A minibinder for a bacterial DinB superfamily protein

Our target is a bacterial protein of the DinB superfamily, or possibly one domain of it. Its site combines helices bearing histidines, tyrosines and arginine with a neighbouring loop rich in valine.

Here is the target: MLKESLKTIFSRDLKKLQTEIEQYQNERNIWLTDHNISNSAGNLCLHLVGNLNTYIGKELGKTEYIRDRPLEFSLKDVPRAELVHKIEATIQMVNDTLNDLTEDDLNRDYPAVKVVEGGSSTGFMLIHLAAHLGYHLGQINYHRRLLDL

And here is our starting binder, 94 residues long: MRRSFENIDFKRIAELGFNFFPAEDAAAFLERLKREGRVLIRDELEDGTVYVIDYRGKAYLALESPDRVIIYRNDDYDFDDILQVRFILKEAER

Folding the sequences together gives this model.
């Protein structure tokens, strides 16, 4: 079942994101940039929170989330506890939203925008968002391994 | 509903990291991008076509009209940047 697979993947990867943020030995290293790494793990975390709360929470779950994408990349030194809280709230939002969706909902067009030319199903949009989460999670993992010295 | 280049929110495009790309022959370069790159967006507006093409890991946003081609480049794009471009293009209506 596509819905159950998506719920599993989002829950798994968001929890891993939380763990990655918690694993920094020095909290300030979450915000490091270096050489060709222009976005810190903190900024990528805020970006994922904003992305998922917008395209899952607001658009599918009808939350009142208001995104400030430029702020996701300009903030610095947000306390780790606040990042963890945002991740935990995002996990809850995704679980609640996906629980309310049916398999038929996944086959309908995503309500806000075409993901690919010719339109895209909500199921495809959710797969796209899961892939995007994994992409940045990988970047955060390597940021921590290389820069949290 | 009328979608045209003048209604594109280029401030948001620039905020995503797309900067003007000065090509000696923009039309020829766009044909190379179409041939050798991976087309991520192709959207027909009233006054031309907008392309977003991945070529060697960079995203090129091109405005193709009958009389000129304008190209912007994002050197380090992510998938969300492409989704944002789709939103910006959908909202380019009057």
């Amino acid at each position: 079942m596509l819905k159950e697979s998506l719920k599993t993947i989002f829950s798994r990867d968001l929890k891993k994101l939380q763990t990655e943020i918690e694993q920094y030995q020095n909290e300030r290293n979450i915000w490091l940039t270096d050489h060709n790494i222009s976005n810190s793990a903190g900024n990528l975390c805020l970006h994922l929170v904003g992305n998922l709360n917008t395209y899952i929470g607001k658009e599918l779950g009808k939350t009142e989330y208001i995104r400030d994408r430029p702020l996701e990349f300009s903030l610095k030194d947000v306390p780790r506890a606040e990042l963890v809280h945002k991740i935990e709230a995002t996990i809850q939002m995704v679980n609640d939203t996906l629980n309310d969706l049916t398999e038929d909902d996944l086959n309908r067009d995503y309500p806000a925008v075409k993901v690919v030319e010719g339109g895209s199903s909500t199921g495809f949009m959710l797969i796209h968002l899961a892939a995007h989460l994994g992409y940045h999670l990988g970047q955060i993992n390597y940021h921590r391994r290389l820069l949290d010295l | 509903m009328r979608r045209s280049f003048e209604n594109i929110d280029f401030k948001r495009i620039a905020e995503l990291g797309f900067n003007f790309f000065p090509a000696e022959d923009a039309a020829a370069f766009l044909e190379r991008l179409k041939r050798e790159g991976r087309v991520l967006i192709r959207d027909e507006l009233e006054d031309g076509t907008v392309y977003v093409i991945d070529y060697r890991g960079k995203a090129y946003l091109a405005l193709e009209s009958p009389d000129r081609v304008i190209i912007y480049r994002n050197d380090d794009y992510d998938f969300d940047d492409i989704l944002q471009v789709r939103f910006i293009l959908k909202e380019a209506e009057r």

The binder presents mainly its third helix and the loop just before it, reaching from target H132, Y135 and H136, past N51, Y55 and R69, to the target loop around V113. Every structure and binding outcome here comes from computation rather than experiment. Each mutant is made from the best design so far, which we call the template.

1. We begin with D80->Y and R86->D, both in the third helix. Binder D80 hydrogen-bonds to target N51 and rests against H132, while binder R86 lies against target V116. Following these replacements, the target is predicted to be bound worse than by the template. The mutant has no reliable modelled placement. A bulky ring may fit poorly where the aspartate sat, but we cannot separate that from the charge reversal at 86.

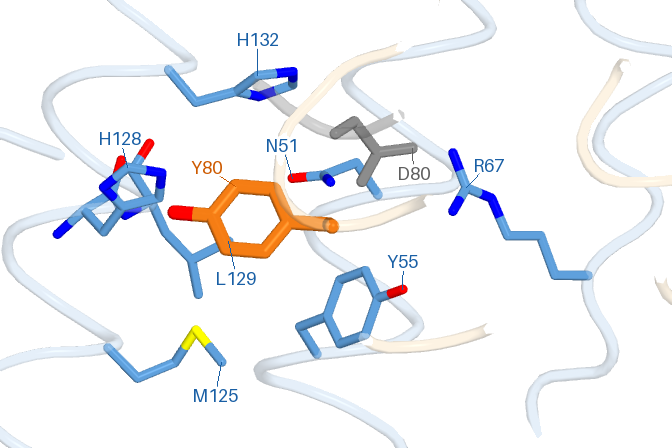
D80->Y is shown near target N51, R67 and H132, with the old side chain gray, the new one orange and target residues blue. Each close-up shows one of several predicted models, with close polar atoms joined by dashes; the text follows the consensus of the predictions, so the two can differ.

2. Next, L83->A shortens a third-helix leucine that touches target M125. The binding outlook is likely negative. No trustworthy arrangement of the complex emerges, but a reasonable inference is that alanine is too small to cover the hydrophobic surface that leucine buries.

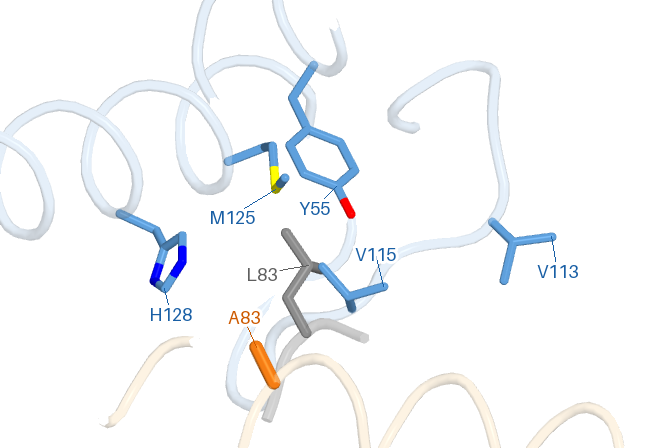
L83->A is shown with target Y55, V115 and M125.

3. D78->T changes the loop before that helix, where the aspartate hydrogen-bonds to target H132 and H136 and lies against Y135 and H136. This form of the binder is predicted to grip the target less tightly. Its position is uncertain. Threonine is neutral and branches close to the backbone, so it probably cannot meet the histidines as a carboxylate does.

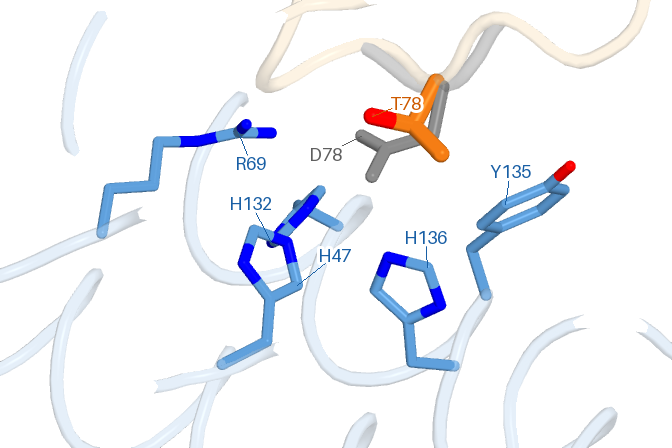
D78->T is laid onto the template's pose beside target H132, Y135 and H136.

4. D80->H, on its own, replaces the aspartate that meets target N51 and H132. This mutant's affinity is estimated to be lower than the template's. We get no dependable view of its contacts. Histidine can make hydrogen bonds, so the result suggests that the position also needs small size, negative charge or both.

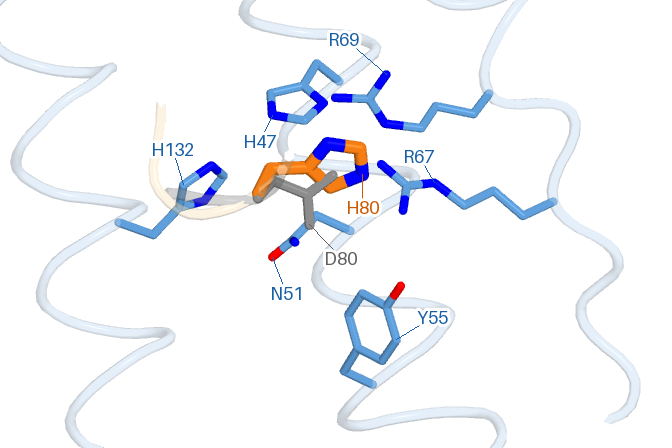
D80->H is overlaid on the template's pose among target N51, R67, R69 and H132.

5. Now we pair D78->N with F79->A. Binder D78 bonds to target H132 and H136, and F79, in the third helix, leans on target H128 and Y135. The predicted interaction suffers, and the mutant cannot be placed with confidence. Losing the charge, the aromatic ring or both could be responsible.

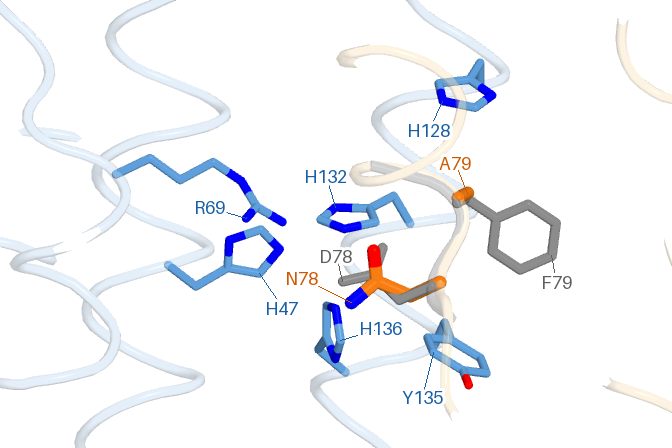
D78->N and F79->A are laid onto the template's pose near target H128, H132, Y135 and H136.

6. L40->W and N74->K take us to the binder's first and fourth strands, where neither original residue keeps a steady contact with the target. With these replacements, we expect the target to be bound better than by the template, and both are carried forward. W40 only grazes target E117, and K74 makes no lasting contact. Elsewhere, binder R42 gains a backbone hydrogen bond with target E117, and binder R86 meets target V113 and bonds to the backbone of K114. Packing is lost between binder D80 and target H132, and between binder K90 and target V113. The binder may settle differently against the loop, though neither replacement can take the credit alone.

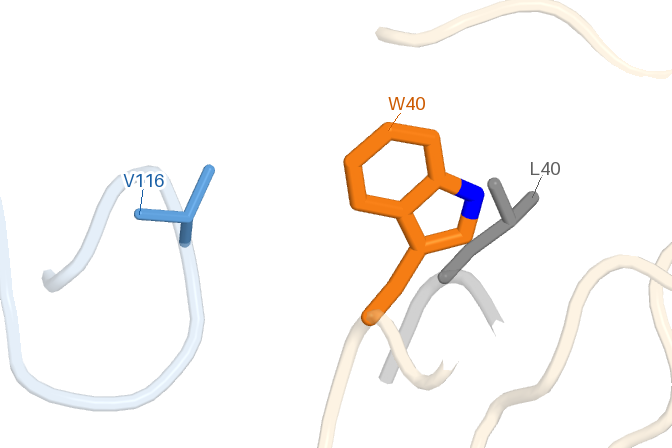
L40->W is shown beside target V116.

7. L16->E comes with D80->A. L16, in the first helix, touches target R69. In the new template, D80 lies against target H47, hydrogen-bonds to N51 and forms salt bridges with R67 and R69. The predicted outlook for binding is strongly negative, with no reliable placement. Alanine can supply none of those polar interactions, which is a plausible cause, although the new glutamate may contribute.

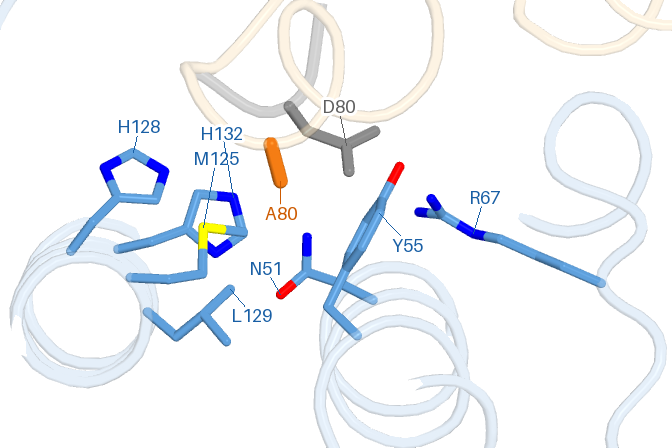
D80->A is shown with target N51, Y55, R67 and H132.

8. Consider D78->N together with K90->R. Binder D78 now bonds to target H47 and H136, while K90, late in the third helix, bonds to the backbone of target A112. This form is modelled as gripping far less tightly, and its contacts are unresolved. Both replacements look conservative, but asparagine removes a charge and turns an acceptor into a donor. That may disturb the histidine contacts, though arginine's effect is not isolated.

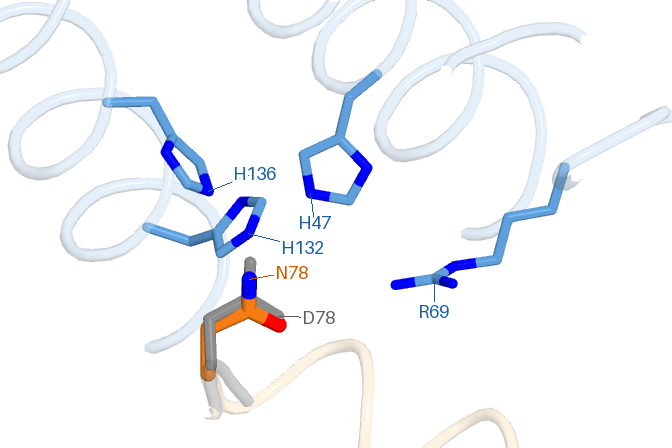
D78->N is superimposed on the template's pose near target H47, H132 and H136.

9. E15->N and Q84->E move a negative charge from the first helix to the third. E15 just brushes target P70, while Q84 hydrogen-bonds to target Y55 and rests on R69. Estimated affinity is lower than the template's, and no clear binding geometry emerges. Perhaps glutamate crowds too much charge beside binder D80 and D81, but the replacement at 15 could also matter.

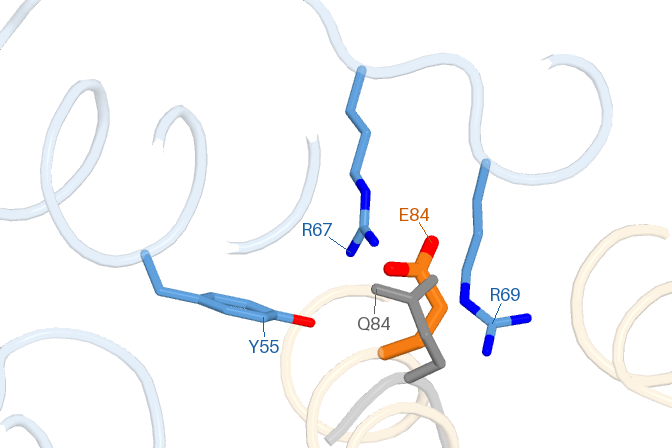
Q84->E is shown with target Y55, R67 and R69.

10. E15->Q and D80->N turn two acids into their amides. E15 skims target P70, and D80 engages target H47, N51, R67 and R69. The computed interaction suffers badly, leaving no dependable pose. Asparagine keeps roughly aspartate's size but cannot form salt bridges. A need for negative charge would fit every mutant at 80, although this one also alters position 15.

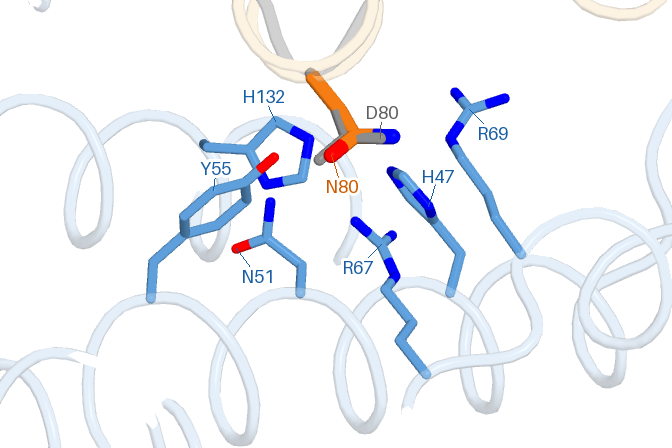
D80->N is laid onto the template's pose among target H47, N51, R67 and R69.

11. R86->A trims a third-helix arginine that lies against target V113 and K114, bonds to the K114 backbone and forms a salt bridge with E117. Following this replacement, the target is predicted to be bound better, so this becomes the template. A86 still touches target V113. Binder W40 now makes a backbone-to-backbone hydrogen bond with target V116 and rests on H128. Binder R42 trades its backbone bond with target E117 for packing, and binder D78 loses its bond to target H47. Removing the long side chain probably lets the target loop sit more snugly against the first strand.

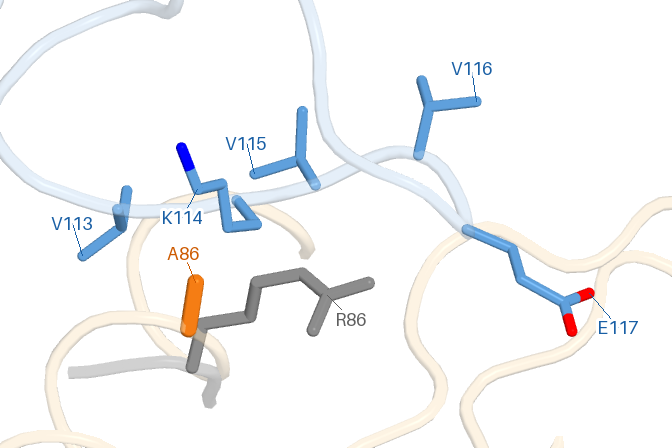
R86->A is shown beside target residues V113 through E117.

12. I82->H and K90->T both lie in the third helix. I82 contacts target V115, and K90 touches target V113 while bonding to the A112 backbone. The binding outlook is likely very negative, and the mutant's placement is uncertain. Histidine may be too polar for the valine surface, and threonine may be too short to reach the backbone. We cannot divide the loss between them.

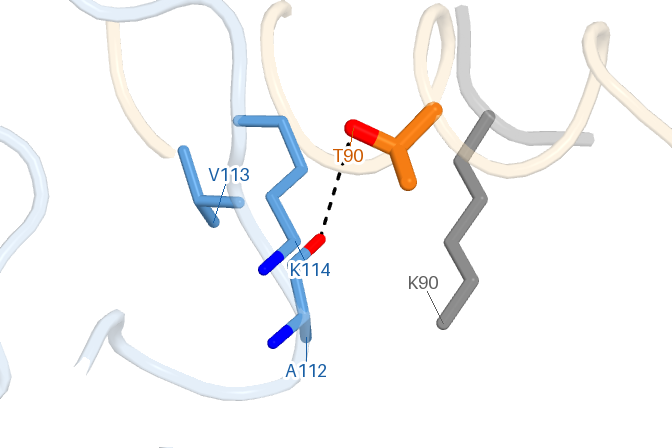
K90->T is shown with target A112, V113 and K114.

13. V39->K and D78->K introduce two lysines. V39, in the first strand, scarcely reaches target E117, while D78 rests on target H132 and bonds to H136. This form is expected to hold the target far less tightly. There is no reliable complex to inspect, but a long, positive side chain seems a poor substitute at 78, consistent with the other mutants that give up this aspartate. K39 may add to the effect.

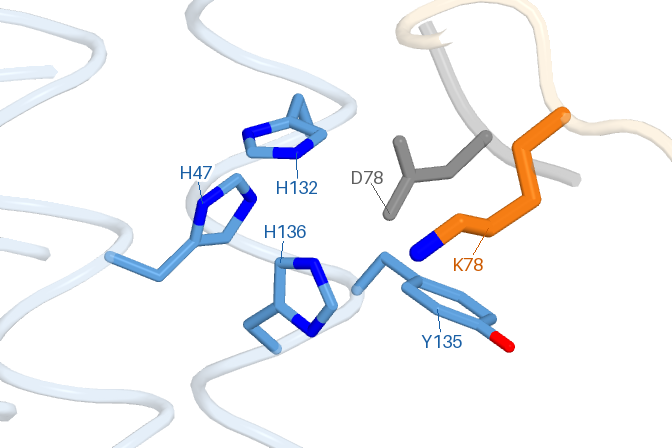
D78->K is shown among target H47, H132, Y135 and H136.

14. D81->L and F87->Q again alter the third helix. D81 forms a salt bridge with target R69, and F87 lies against target Y55, E59, A112 and V113. The mutant's affinity is estimated to be higher than the template's, and we keep both replacements. L81 has no steady target partner, and Q87 retains only target V113. Meanwhile, binder D78 regains its bond to target H47 and adds packing against H136. Better seating there may outweigh the losses, but the contacts at the replaced positions do not explain the gain.

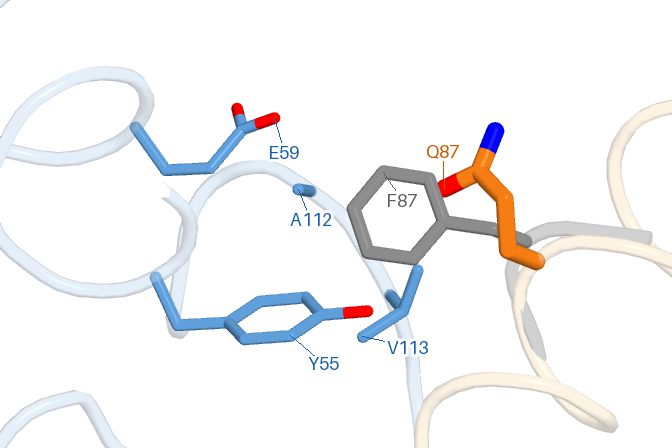
F87->Q is shown with target Y55, E59, A112 and V113.

15. R42->S and L45->F sit in the first strand. R42 lies against target E117 and forms a salt bridge with it, while L45 has no persistent target contact. The predicted interaction is essentially unaffected, so the template stays. S42 still touches target E117, and F45 finds no steady partner. The salt bridge seems dispensable, perhaps because water competes for these charges.

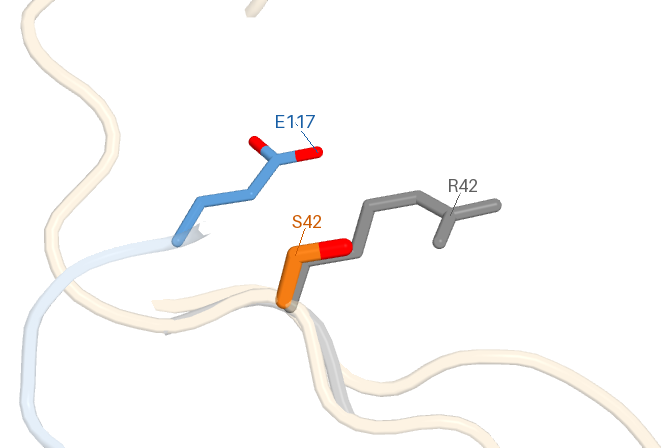
R42->S is shown beside target E117.

16. I41->V shortens a first-strand residue that lightly brushes target K114 and V115. After this replacement, the target is expected to be bound about as well as by the template, which we retain. Valine makes the same glancing contacts, so the extra carbon probably contributes little.

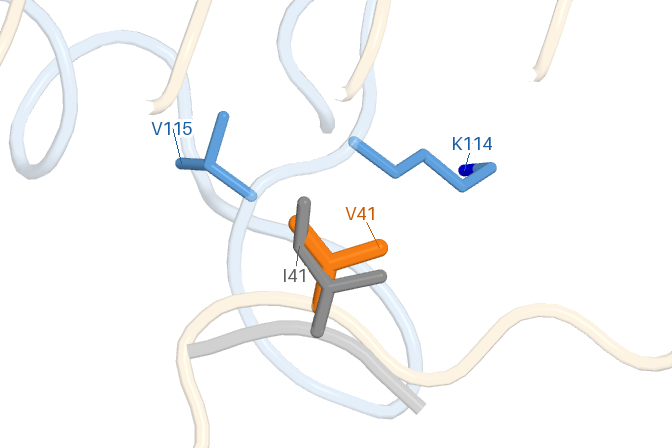
I41->V is shown with target K114 and V115.

17. R2->K changes a loop residue near the binder's N-terminus that has no steady contact with the target. The binding outlook is likely neutral, and the template is unchanged. Lysine also finds no lasting partner, and keeping the charge outside the interface presumably disturbs little.

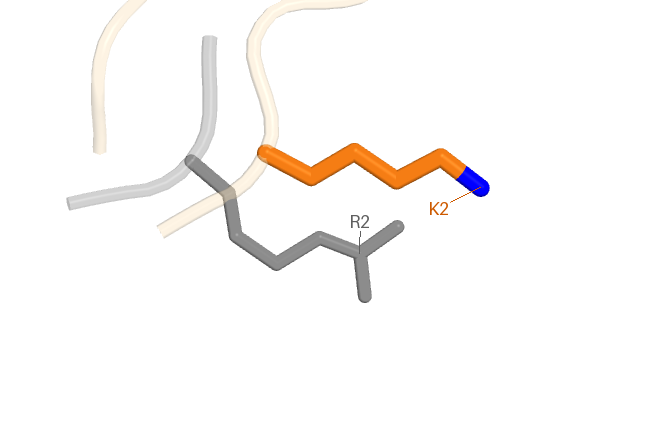
R2->K is shown with no target residue close enough to draw.

Our best design is therefore mutant 14, carrying L40->W, N74->K, D81->L, R86->A and F87->Q. It is predicted to bind far better than the starting design, and its interface is modelled with confidence.

Here is its sequence: MRRSFENIDFKRIAELGFNFFPAEDAAAFLERLKREGRVWIRDELEDGTVYVIDYRGKAYLALESPDRVIIYRKDDYDFDLILQVAQILKEAER

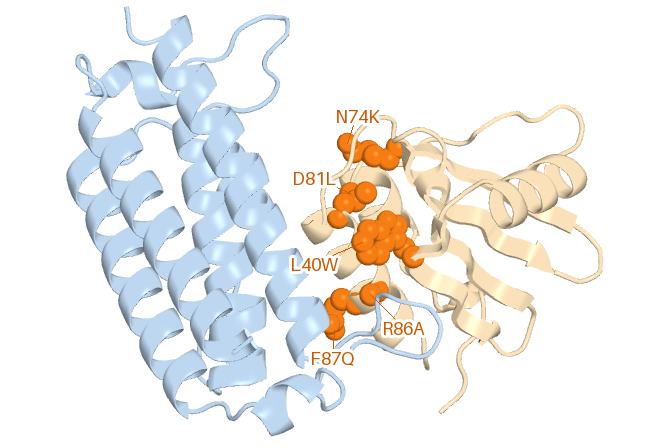
The whole final complex is shown with the target pale blue, the binder pale orange and side chains that differ from the start as orange spheres.

So what does this target want? Above all, the predictions favor aspartates at binder positions 78 and 80. D78 hydrogen-bonds to target H47, H132 and H136, while D80 bonds to target N51 and pairs with R67 and R69.

Around them, the predictions favor substantial hydrophobic side chains: F79 against target V115, M125, H128, L129 and H132, I82 against target V115, and L83 against target Y55. Binder Q84 and K90 supply hydrogen bonds to target Y55 and the A112 backbone, respectively. Of these supporting residues, only L83 is tested alone.

Along the target loop, the predictions favor a small residue at binder position 86, with W40 joining backbones with target V116 and resting on H128. Leucine at 81 and glutamine at 87 are favored as a pair, while binder positions 2, 41, 42 and 45 tolerate the replacements tried.

The things to avoid, on this computed evidence, are removing either key carboxylate, even for its amide, cutting L83 down to alanine, and keeping a long arginine at 86 merely because it makes contacts of its own.